# Designing a minibinder against an Agaricales redoxin domain-containing protein

Target, a redoxin domain-containing protein from Agaricales: MESLTGCGAPGIGVPGAFTTPCNAHLPGYIENYDKFKEKGVNEIYVFAVNDAFVMKAWKEKLAPNGTPIHFIADDKGAFVGSIGLIFDASGLLGGPRSKRFAIVTDGDKAVSVAVEEAPPNVTVTGAEAVLATL

Starting binder: GLTDNERWQELVERGDSAPLQRFALFMRLIEEARRRRAQGDPEEVQRHLLREFARGYAESPAIGELRADHTFYDADLSEPLIPLSVAEAERRRQ

Backbone model:
């Protein structure tokens, strides 16, 4: 396994801010941020199909003392849709949402990928699982 | 059949997947937009993103099919990070 170059960046997609599985998913990344940095990660990004006001409030709830992790609103779902990681969450969340995924990039290349088979589950996309692949 | 996870892992192993190239390009563009936004010059950020987007076209034609309405909002910022397609950014420059 090749080491990341210090330009590594996990991009984490989640179905929705404030939902129980997403609230359980992100603390591992927040708590283990320094371990990711030791492995050559430069930045960590979280994406959701939510507006920016929701994402801001969610970041403050999850990390009241702050976090270097960047929370990004893909409010129209255009980004996750363009890469094929969107699903119909109309029954629970009222519209299309991001699947749960973790894609690690290093510079211009994706170097690992994990996609949950069921969006409410946090297994292969959890912080410890992703950290173990680095 | 393959699981979704296995399917995506095969795309990473191939190394030439358009969706993954698109993801990597946008991750880099988001990072650059954040860096340049801290300098407080929205027009310079737009010009930089246009140049990087055009470079991505030259290196991977599949990236050039991205839609014009790709935008992002950083939770810590009040304005969009990646507002425009190359074509729309070029029109605004004129």
């Amino acid at each position: 396994m090749e080491s990341l170059t210090g330009c590594g960046a996990p991009g984490i997609g989640v179905p929705g801010a404030f939902t129980t599985p997403c609230n359980a998913h992100l603390p591992g990344y927040i708590e283990n941020y320094d371990k990711f940095k030791e492995k050559g990660v430069n930045e960590i990004y979280v994406f959701a199909v939510n507006d920016a006001f929701v994402m801001k409030a969610w970041k403050e709830k999850l990390a009241p003392n702050g976090t270097p992790i960047h929370f990004i609103a893909d409010d129209k779902g255009a980004f996750v849709g363009s890469i094929g990681l969107i699903f119909d969450a109309s029954g629970l969340l009222g519209g299309p949402r991001s699947k749960r995924f973790a894609i690690v990039t290093d510079g211009d290349k994706a170097v690992s990928v994990a996609v949950e088979e069921a969006p409410p589950n946090v297994t292969v996309t959890g912080a410890e699982a992703v950290l173990a692949t680095l | 059949g393959l699981t979704d996870n296995e399917r995506w892992q095969e795309l990473v192993e191939r190394g030439d997947s358009a969706p993954l190239q698109r993801f990597a390009l946008f991750m880099r563009l988001i990072e650059e937009a954040r860096r340049r936004r801290a300098q407080g010059d929205p027009e310079e950020v737009q010009r930089h993103l246009l140049r990087e987007f055009a470079r991505g076209y030259a290196e991977s034609p599949a990236i050039g099919e991205l839609r014009a309405d790709h935008t992002f909002y950083d939770a810590d910022l009040s304005e969009p990070l990646i507002p425009l397609s190359v074509a729309e950014a070029e029109r605004r420059r004129q």

All structures and effects on binding described here are computed predictions, not measurements.

## Round 1: p.Ala68Asp and p.Phe72Ile

The binder's loop residue Ala68 makes no lasting contact, while its strand residue Phe72 rests on target Ile72 and Phe79. What happens when both are replaced?

Predicted binding is essentially unchanged, so the starting design remains the parent. Asp68 stays out of contact, and the binder's Ile72 trades target Phe79 for Asp74, suggesting that an aromatic ring is dispensable here.

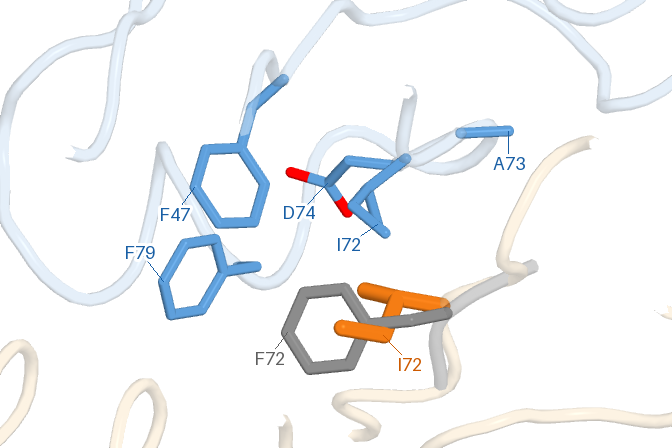
The site of p.Phe72Ile near target Ile72, Asp74 and Phe79, with the old side chain gray, the new one orange and target residues blue. These views use one predicted model apiece and draw its polar contacts as dashes; a bond that most other predictions lack is treated as absent in the text.

## Round 2: p.Trp8Met

Trp8, in the binder's first helix, lies against target Leu85, Val113 and Val115. How does methionine compare?

The variant ranks lower and is dropped. Met8 reaches the same residues, but a flexible chain may cover them less well than a broad ring.

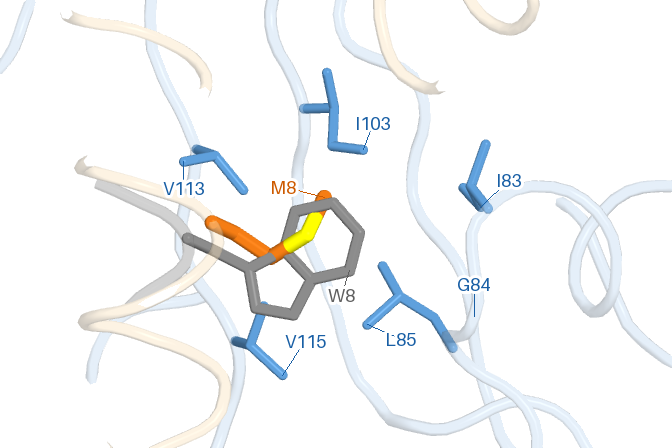
The p.Trp8Met replacement beside target Leu85, Val113 and Val115.

## Round 3: p.Leu20Ile

Leu20, in the binder's second helix, touches target Ile103 and Ala110. Does switching to its isomer matter?

The replacement is predicted to weaken binding and is discarded. No reliable pose emerges; branching next to the backbone may suit this helical site poorly.

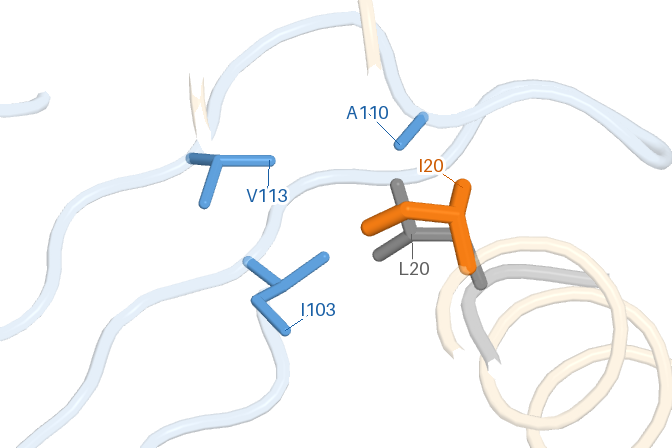
Position 20 in p.Leu20Ile, with target Ile103, Ala110 and Val113.

## Round 4: p.His70Ile

The binder's strand residue His70 contacts target Ala78 and Phe79 and hydrogen-bonds to the Ala78 backbone. What does isoleucine do here?

It is expected to enhance affinity greatly, and this design becomes the parent. Ile70 loses the hydrogen bond but keeps both neighbors. A nonpolar, strand-favoring residue probably matches this hydrophobic patch better.

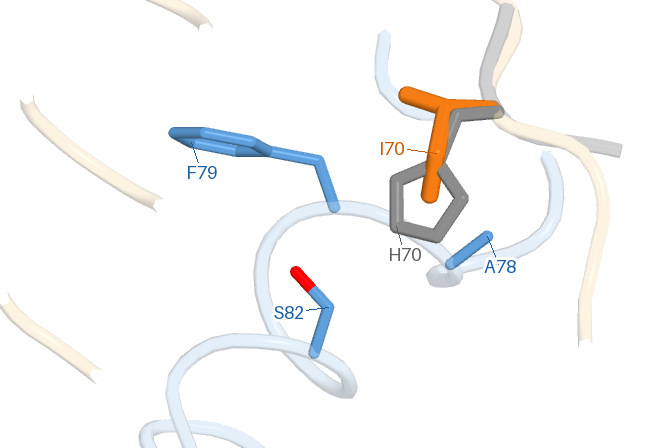
The p.His70Ile replacement near target Ala78, Phe79 and Ser82.

## Round 5: p.Asn5Gln, p.Glu31Thr and p.Asp76Tyr

In the binder, Asn5 hydrogen-bonds to target Val115 and Glu117, Glu31 grazes target Glu43 and Tyr45, and Asp76 forms a salt bridge with target Lys59. How does the combination fare?

Predicted binding is much weaker, and the parent stays. Gln5 bonds to the target backbone at Val113 and Val115, and Thr31 to target Tyr45, but Tyr76 loses the salt bridge. The binder shifts, taking Ile70 off its patch. These losses may outweigh the gains, though no single replacement can be blamed.

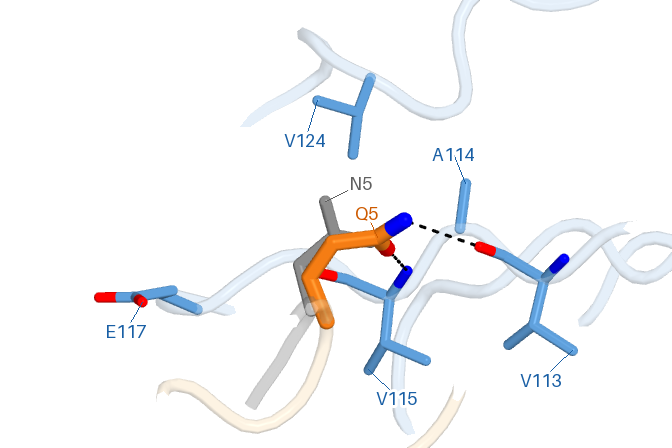
The site of p.Asn5Gln alongside target Val113, Ala114, Val115 and Glu117.

## Round 6: p.Val12Leu, p.Leu20Phe and p.Phe72Leu

The binder's Val12, in the first helix, lies along target Val111, Ser112 and Val113. Its Leu20 meets target Ile103 and Ala110, and its Phe72 meets target Phe47, Ile72 and Phe79. What follows from reshaping these side chains?

The set is predicted to improve binding and is carried forward. Leu12 adds target Ala110, Phe20 adds target Val113, and Leu72 exchanges target Phe47 for Asp74. Fuller nonpolar coverage is a plausible reason, but this round cannot divide the credit.

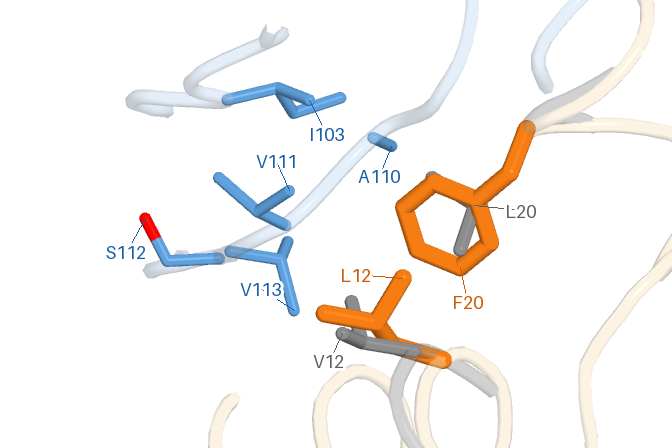
The p.Val12Leu and p.Leu20Phe replacements beside target Ile103 and Ala110 through Val113.

## Round 7: p.Trp8Tyr

The binder's Trp8 now touches target Gly84, Leu85, Val113 and Val115. What is the effect of a different aromatic residue?

This design ranks far lower and is set aside. Tyr8 keeps all but Gly84 and hydrogen-bonds to target Lys99, while the binder's Phe20 loses target Ala110. These modest changes do not readily explain so large a drop.

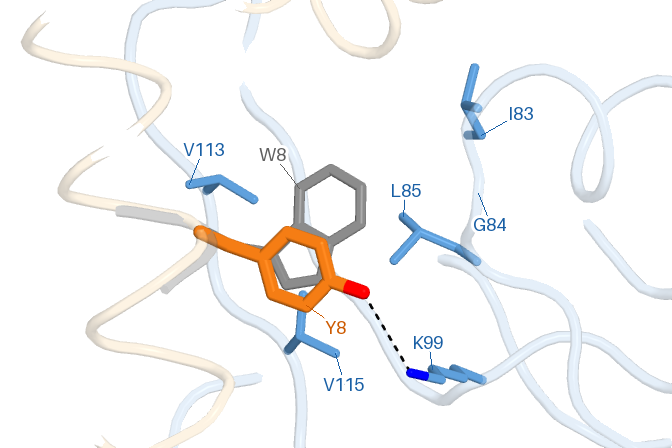
Position 8 in p.Trp8Tyr, with target Gly84, Leu85, Lys99, Val113 and Val115.

## Round 8: p.Phe26Ser

Phe26, in the binder's second helix, leans on target Phe79. How does a small polar residue behave there?

Serine is predicted to impair binding severely, so Phe26 stays. Ser26 still touches target Phe79 but presumably buries much less of its ring.

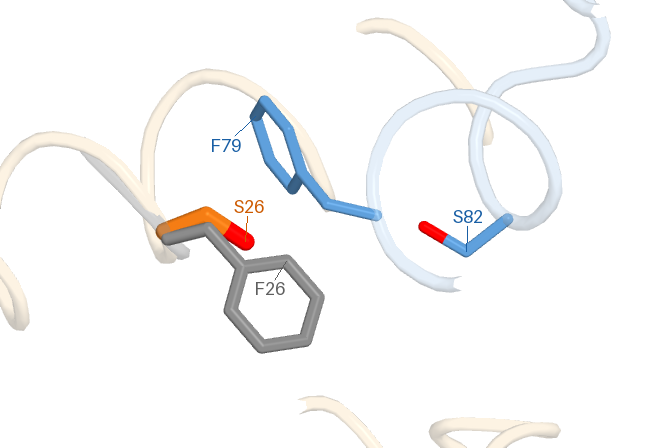
The p.Phe26Ser replacement near target Phe79 and Ser82.

## Round 9: p.Arg35Glu and p.Arg93Ala

Neither of these helical binder arginines keeps contact with the target. Does changing their charge register?

The ranking hardly moves, and the parent is retained. Glu35 and Ala93 are also clear of the target, which probably explains the indifference.

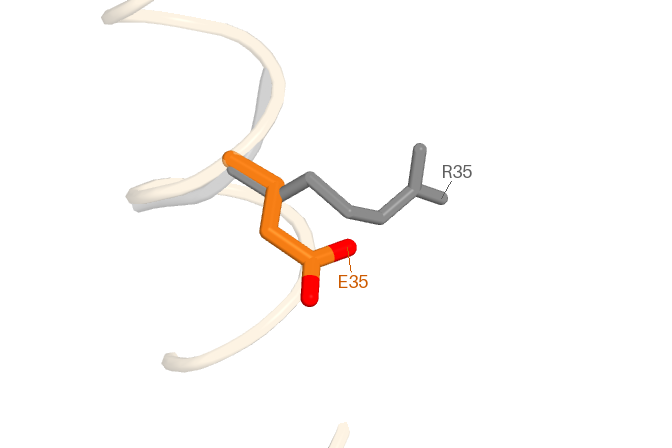
The site of p.Arg35Glu, with no target residue close enough to draw.

## Round 10: p.Trp8Tyr and p.Leu50Met

The binder's Trp8 covers target Gly84, Leu85, Val113 and Val115, while Leu50, in its third helix, has no lasting target contact. How do the replacements act together?

The pair is predicted to strengthen binding and gives the new parent. Tyr8 now hydrogen-bonds to the backbone of target Ile83 and Gly84, and the binder's Asp4 regains a salt bridge with target Lys99. Only Met50 distinguishes this design from round 7, yet it stays off the target. It may act through the binder's fold, but the contacts do not show how.

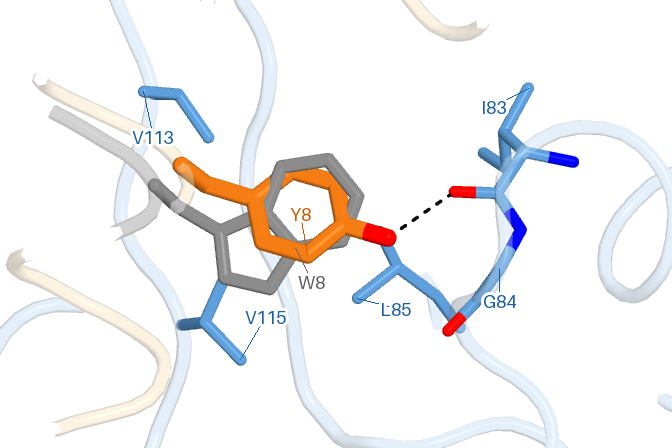
The p.Trp8Tyr replacement among target Ile83, Gly84, Leu85, Val113 and Val115.

## Round 11: p.Ala24Asp, p.Arg34Glu and p.Ala75Arg

The binder's Ala24 brushes target Asp108, and its Arg34 pairs with target Glu43 and hydrogen-bonds to Tyr45 and His70. Its loop residue Ala75 nestles against target Met55, Lys56 and Phe71. What do the new charges bring?

They are expected to reduce affinity sharply and are not kept. The complex has no dependable pose. Each replacement could put like charges together, and Arg75 may also crowd its site.

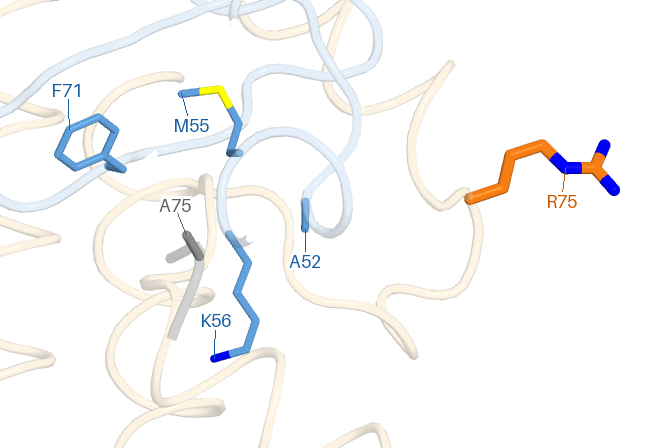
The p.Ala75Arg variant laid onto the earlier design's pose, near target Met55, Lys56 and Phe71.

## Round 12: p.Leu12Glu and p.Phe26Tyr

The binder's Leu12 spans target Ala110 through Val113, and its Phe26 contacts target Phe79. How does added polarity play out?

The variant ranks far below the parent, which stays. Tyr26 still meets target Phe79, but Glu12 loses its hold. A charge probably suits that largely nonpolar strand badly, though the new hydroxyl may also contribute.

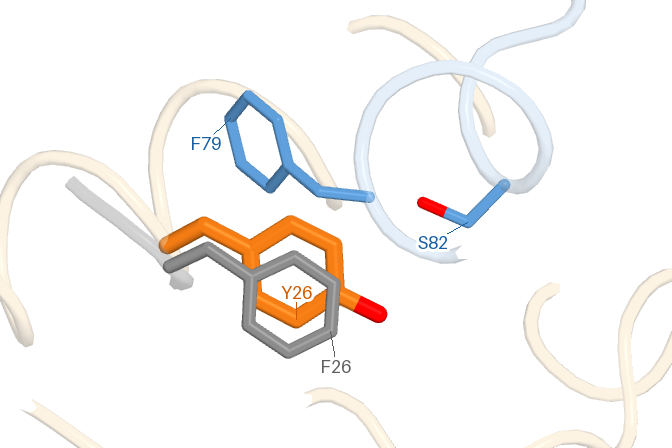
The site of p.Phe26Tyr beside target Phe79 and Ser82.

## Round 13: p.Leu72Phe

The binder's Leu72 touches target Ile72, Asp74 and Phe79. What happens when phenylalanine returns?

Predicted binding is weaker, so leucine remains. The ring swaps target Asp74 for Phe47, while the binder's Glu31 and Arg34 stop packing against target Tyr45. Its bulk may disturb the neighboring helix, and the result supports a share of round 6's gain for Leu72.

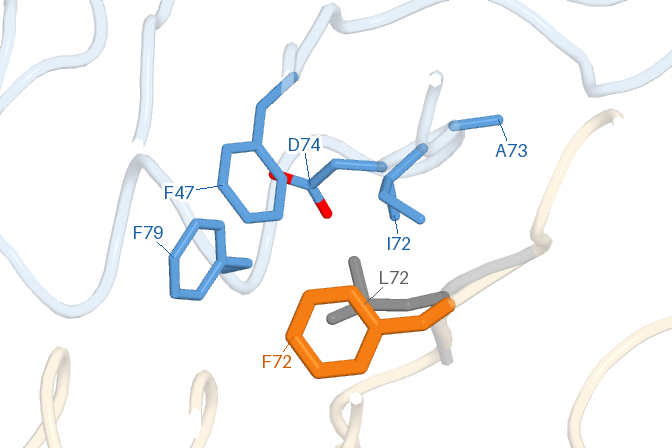
The p.Leu72Phe replacement near target Phe47, Ile72, Asp74 and Phe79.

## Round 14: p.Ala68Ile, p.Ile70Pro and p.Leu81Ala

The binder's Ala68 skims target Ala78, its Ile70 sits on target Ala78 and Phe79, and Leu81, in its second strand, just reaches target Ile72. Where does this combination rank?

It ranks much lower and is abandoned. None of the new residues holds a contact, and the binder's Arg34 loses its salt bridge. Proline, lacking a backbone NH, may distort the strand, although its effect is not isolated.

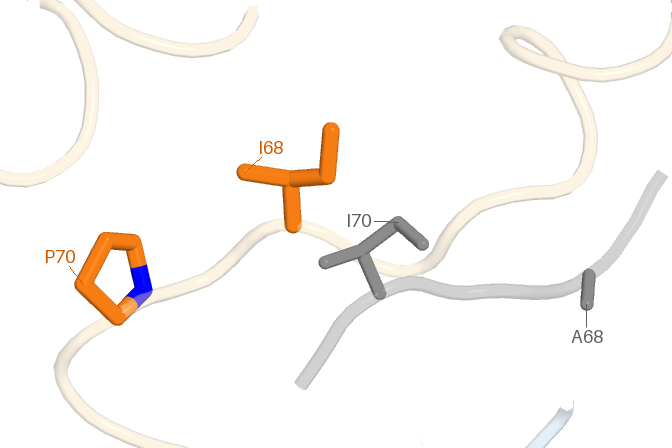
The sites of p.Ile70Pro and p.Ala68Ile, with the old binder laid onto the new pose and no target residue close enough to draw.

## Round 15: p.Asn5Glu

Asn5, in the binder's first helix, hydrogen-bonds to the backbone of target Val115. How does glutamate compare?

It is predicted to impair binding and is not adopted. Glu5 touches target Val115 without that bond, possibly because a carboxylate cannot donate one as an amide can.

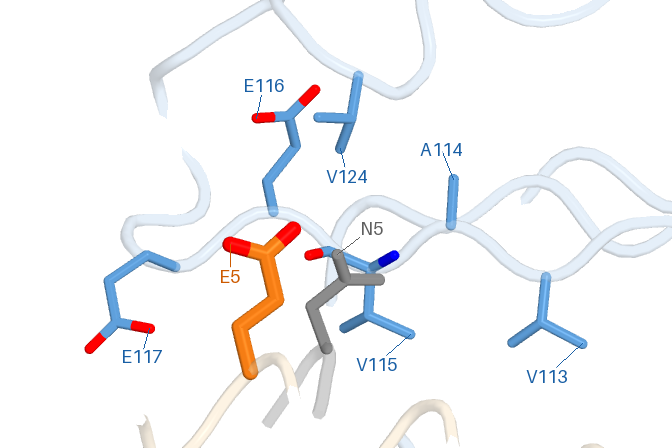
The p.Asn5Glu replacement alongside target Val115, Glu116 and Glu117.

## Round 16: p.Arg22Asp and p.Leu72Ala

Arg22, in the binder's second helix, lies against target Ser82 and bonds to its backbone, while the binder's Leu72 contacts target Ile72, Asp74 and Phe79. What comes of shortening both?

Predicted binding is far weaker, leaving the parent in place. The binder cannot be positioned reliably. Aspartate probably cannot reproduce the hydrogen bond, and alanine may leave a gap.

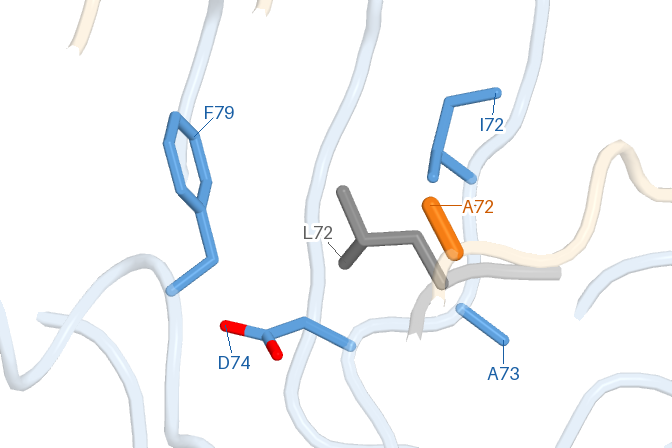
The site of p.Leu72Ala with target Ile72, Asp74 and Phe79.

## Round 17: p.Asn5Ser, p.Phe26Arg and p.Tyr73Gln

The binder's Asn5 bonds to target Val115, and its Phe26 meets target Phe79. Its strand residue Tyr73 contacts target Ala52 and Asp75 and pairs backbones with target Ala73. What do these replacements yield?

Together they are expected to reduce affinity greatly, and none is kept. The pose is uncertain, but losing both aromatic surfaces is a plausible cause.

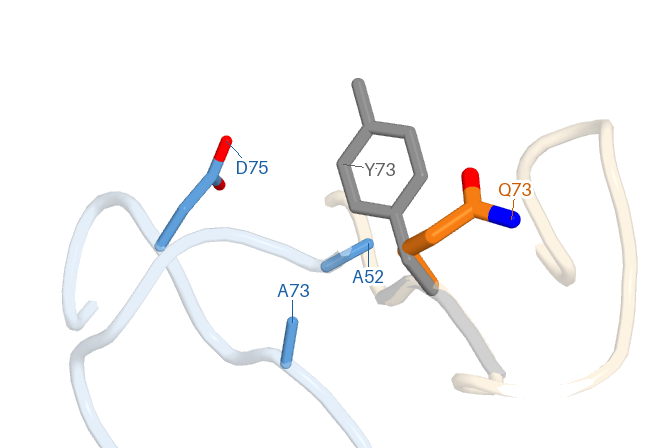
The p.Tyr73Gln replacement near target Ala52, Ala73 and Asp75.

## Round 18: p.Phe20Tyr

The binder's Phe20 rests on target Ile103, Ala110 and Val113. What difference does a hydroxyl make?

The design ranks lower, so Phe20 stays. Tyr20 leaves target Ile103 and Val113 for Thr105, Asp108 and Lys109, bonding to the backbone of target Lys109 and Ala110. The new bonds apparently do not repay the lost hydrophobic packing.

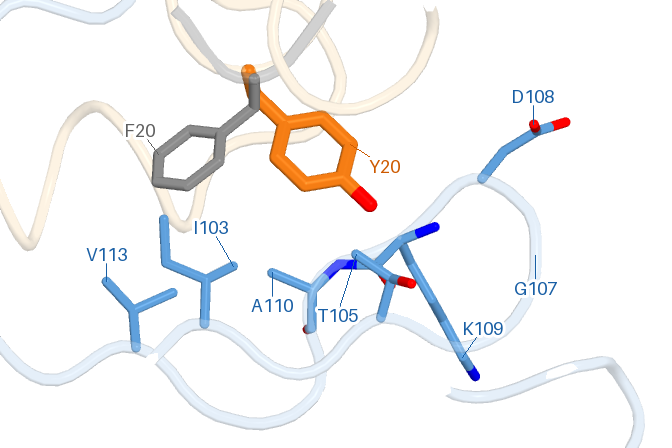
Position 20 in p.Phe20Tyr, with target Ile103, Thr105, Asp108, Lys109, Ala110 and Val113.

## Round 19: p.Leu12Tyr and p.Arg22Asp

The binder's Leu12 lines target Ala110 through Val113, and its Arg22 bonds to target Ser82. How does this pair fare?

It is predicted to weaken binding markedly and is dropped. No trustworthy pose appears. Tyrosine may be too bulky, but Asp22, shared with round 16, is also a suspect.

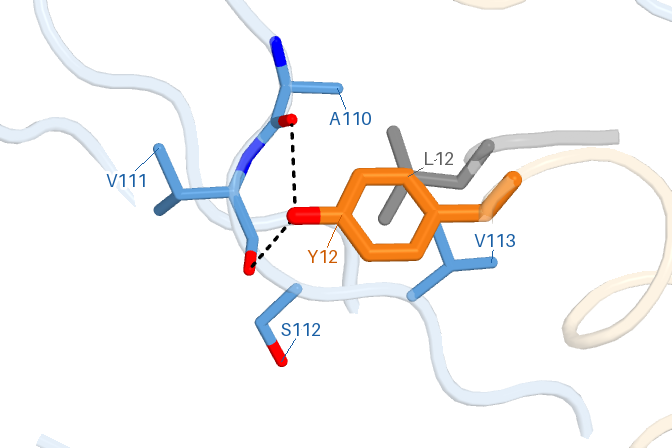
The p.Leu12Tyr replacement beside target Ala110 through Val113.

## The resulting design

The best design comes from round 10 and carries p.Trp8Tyr, p.Val12Leu, p.Leu20Phe, p.Leu50Met, p.His70Ile and p.Phe72Leu. It ranks far above the start, with a confidently predicted interface.

Final binder: GLTDNERYQELLERGDSAPFQRFALFMRLIEEARRRRAQGDPEEVQRHLMREFARGYAESPAIGELRADITLYDADLSEPLIPLSVAEAERRRQ

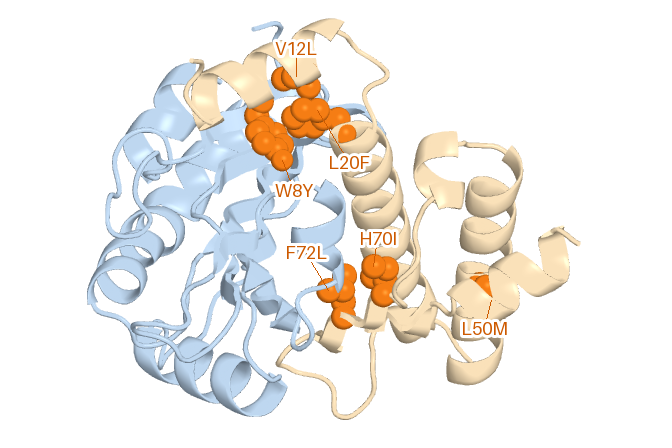
The whole final complex, with the target pale blue, the binder pale orange and side chains that differ from the start as orange spheres.

## What this target wants from a binder

The predictions favor well-fitted nonpolar side chains on two patches. Around target Phe79, these are the binder's Phe26, Ile70 and Leu72. Around target Ile103, Ala110 and Val113, they are its Leu12 and Phe20, with Phe23, never varied, spanning both patches. Binder position 8 appears to suit an aromatic ring, with tyrosine favored only alongside Met50.

At the edges, the favored designs keep the binder's Asn5 and Arg22 as hydrogen-bond donors to the target backbone, and its Arg34 and Asp76 opposite target Glu43 and Lys59. They also keep Tyr73 and a small Ala75, which pair with the target's strand. Apart from Asn5, these were changed only in combinations.

The predictions disfavor serine at binder position 26, isoleucine or tyrosine at 20, and glutamate at 5. Less certainly, they warn against charge on the nonpolar patches, like charges facing each other and proline in the binder's strand. An extra hydrogen bond seldom appears worth the loss of hydrophobic packing.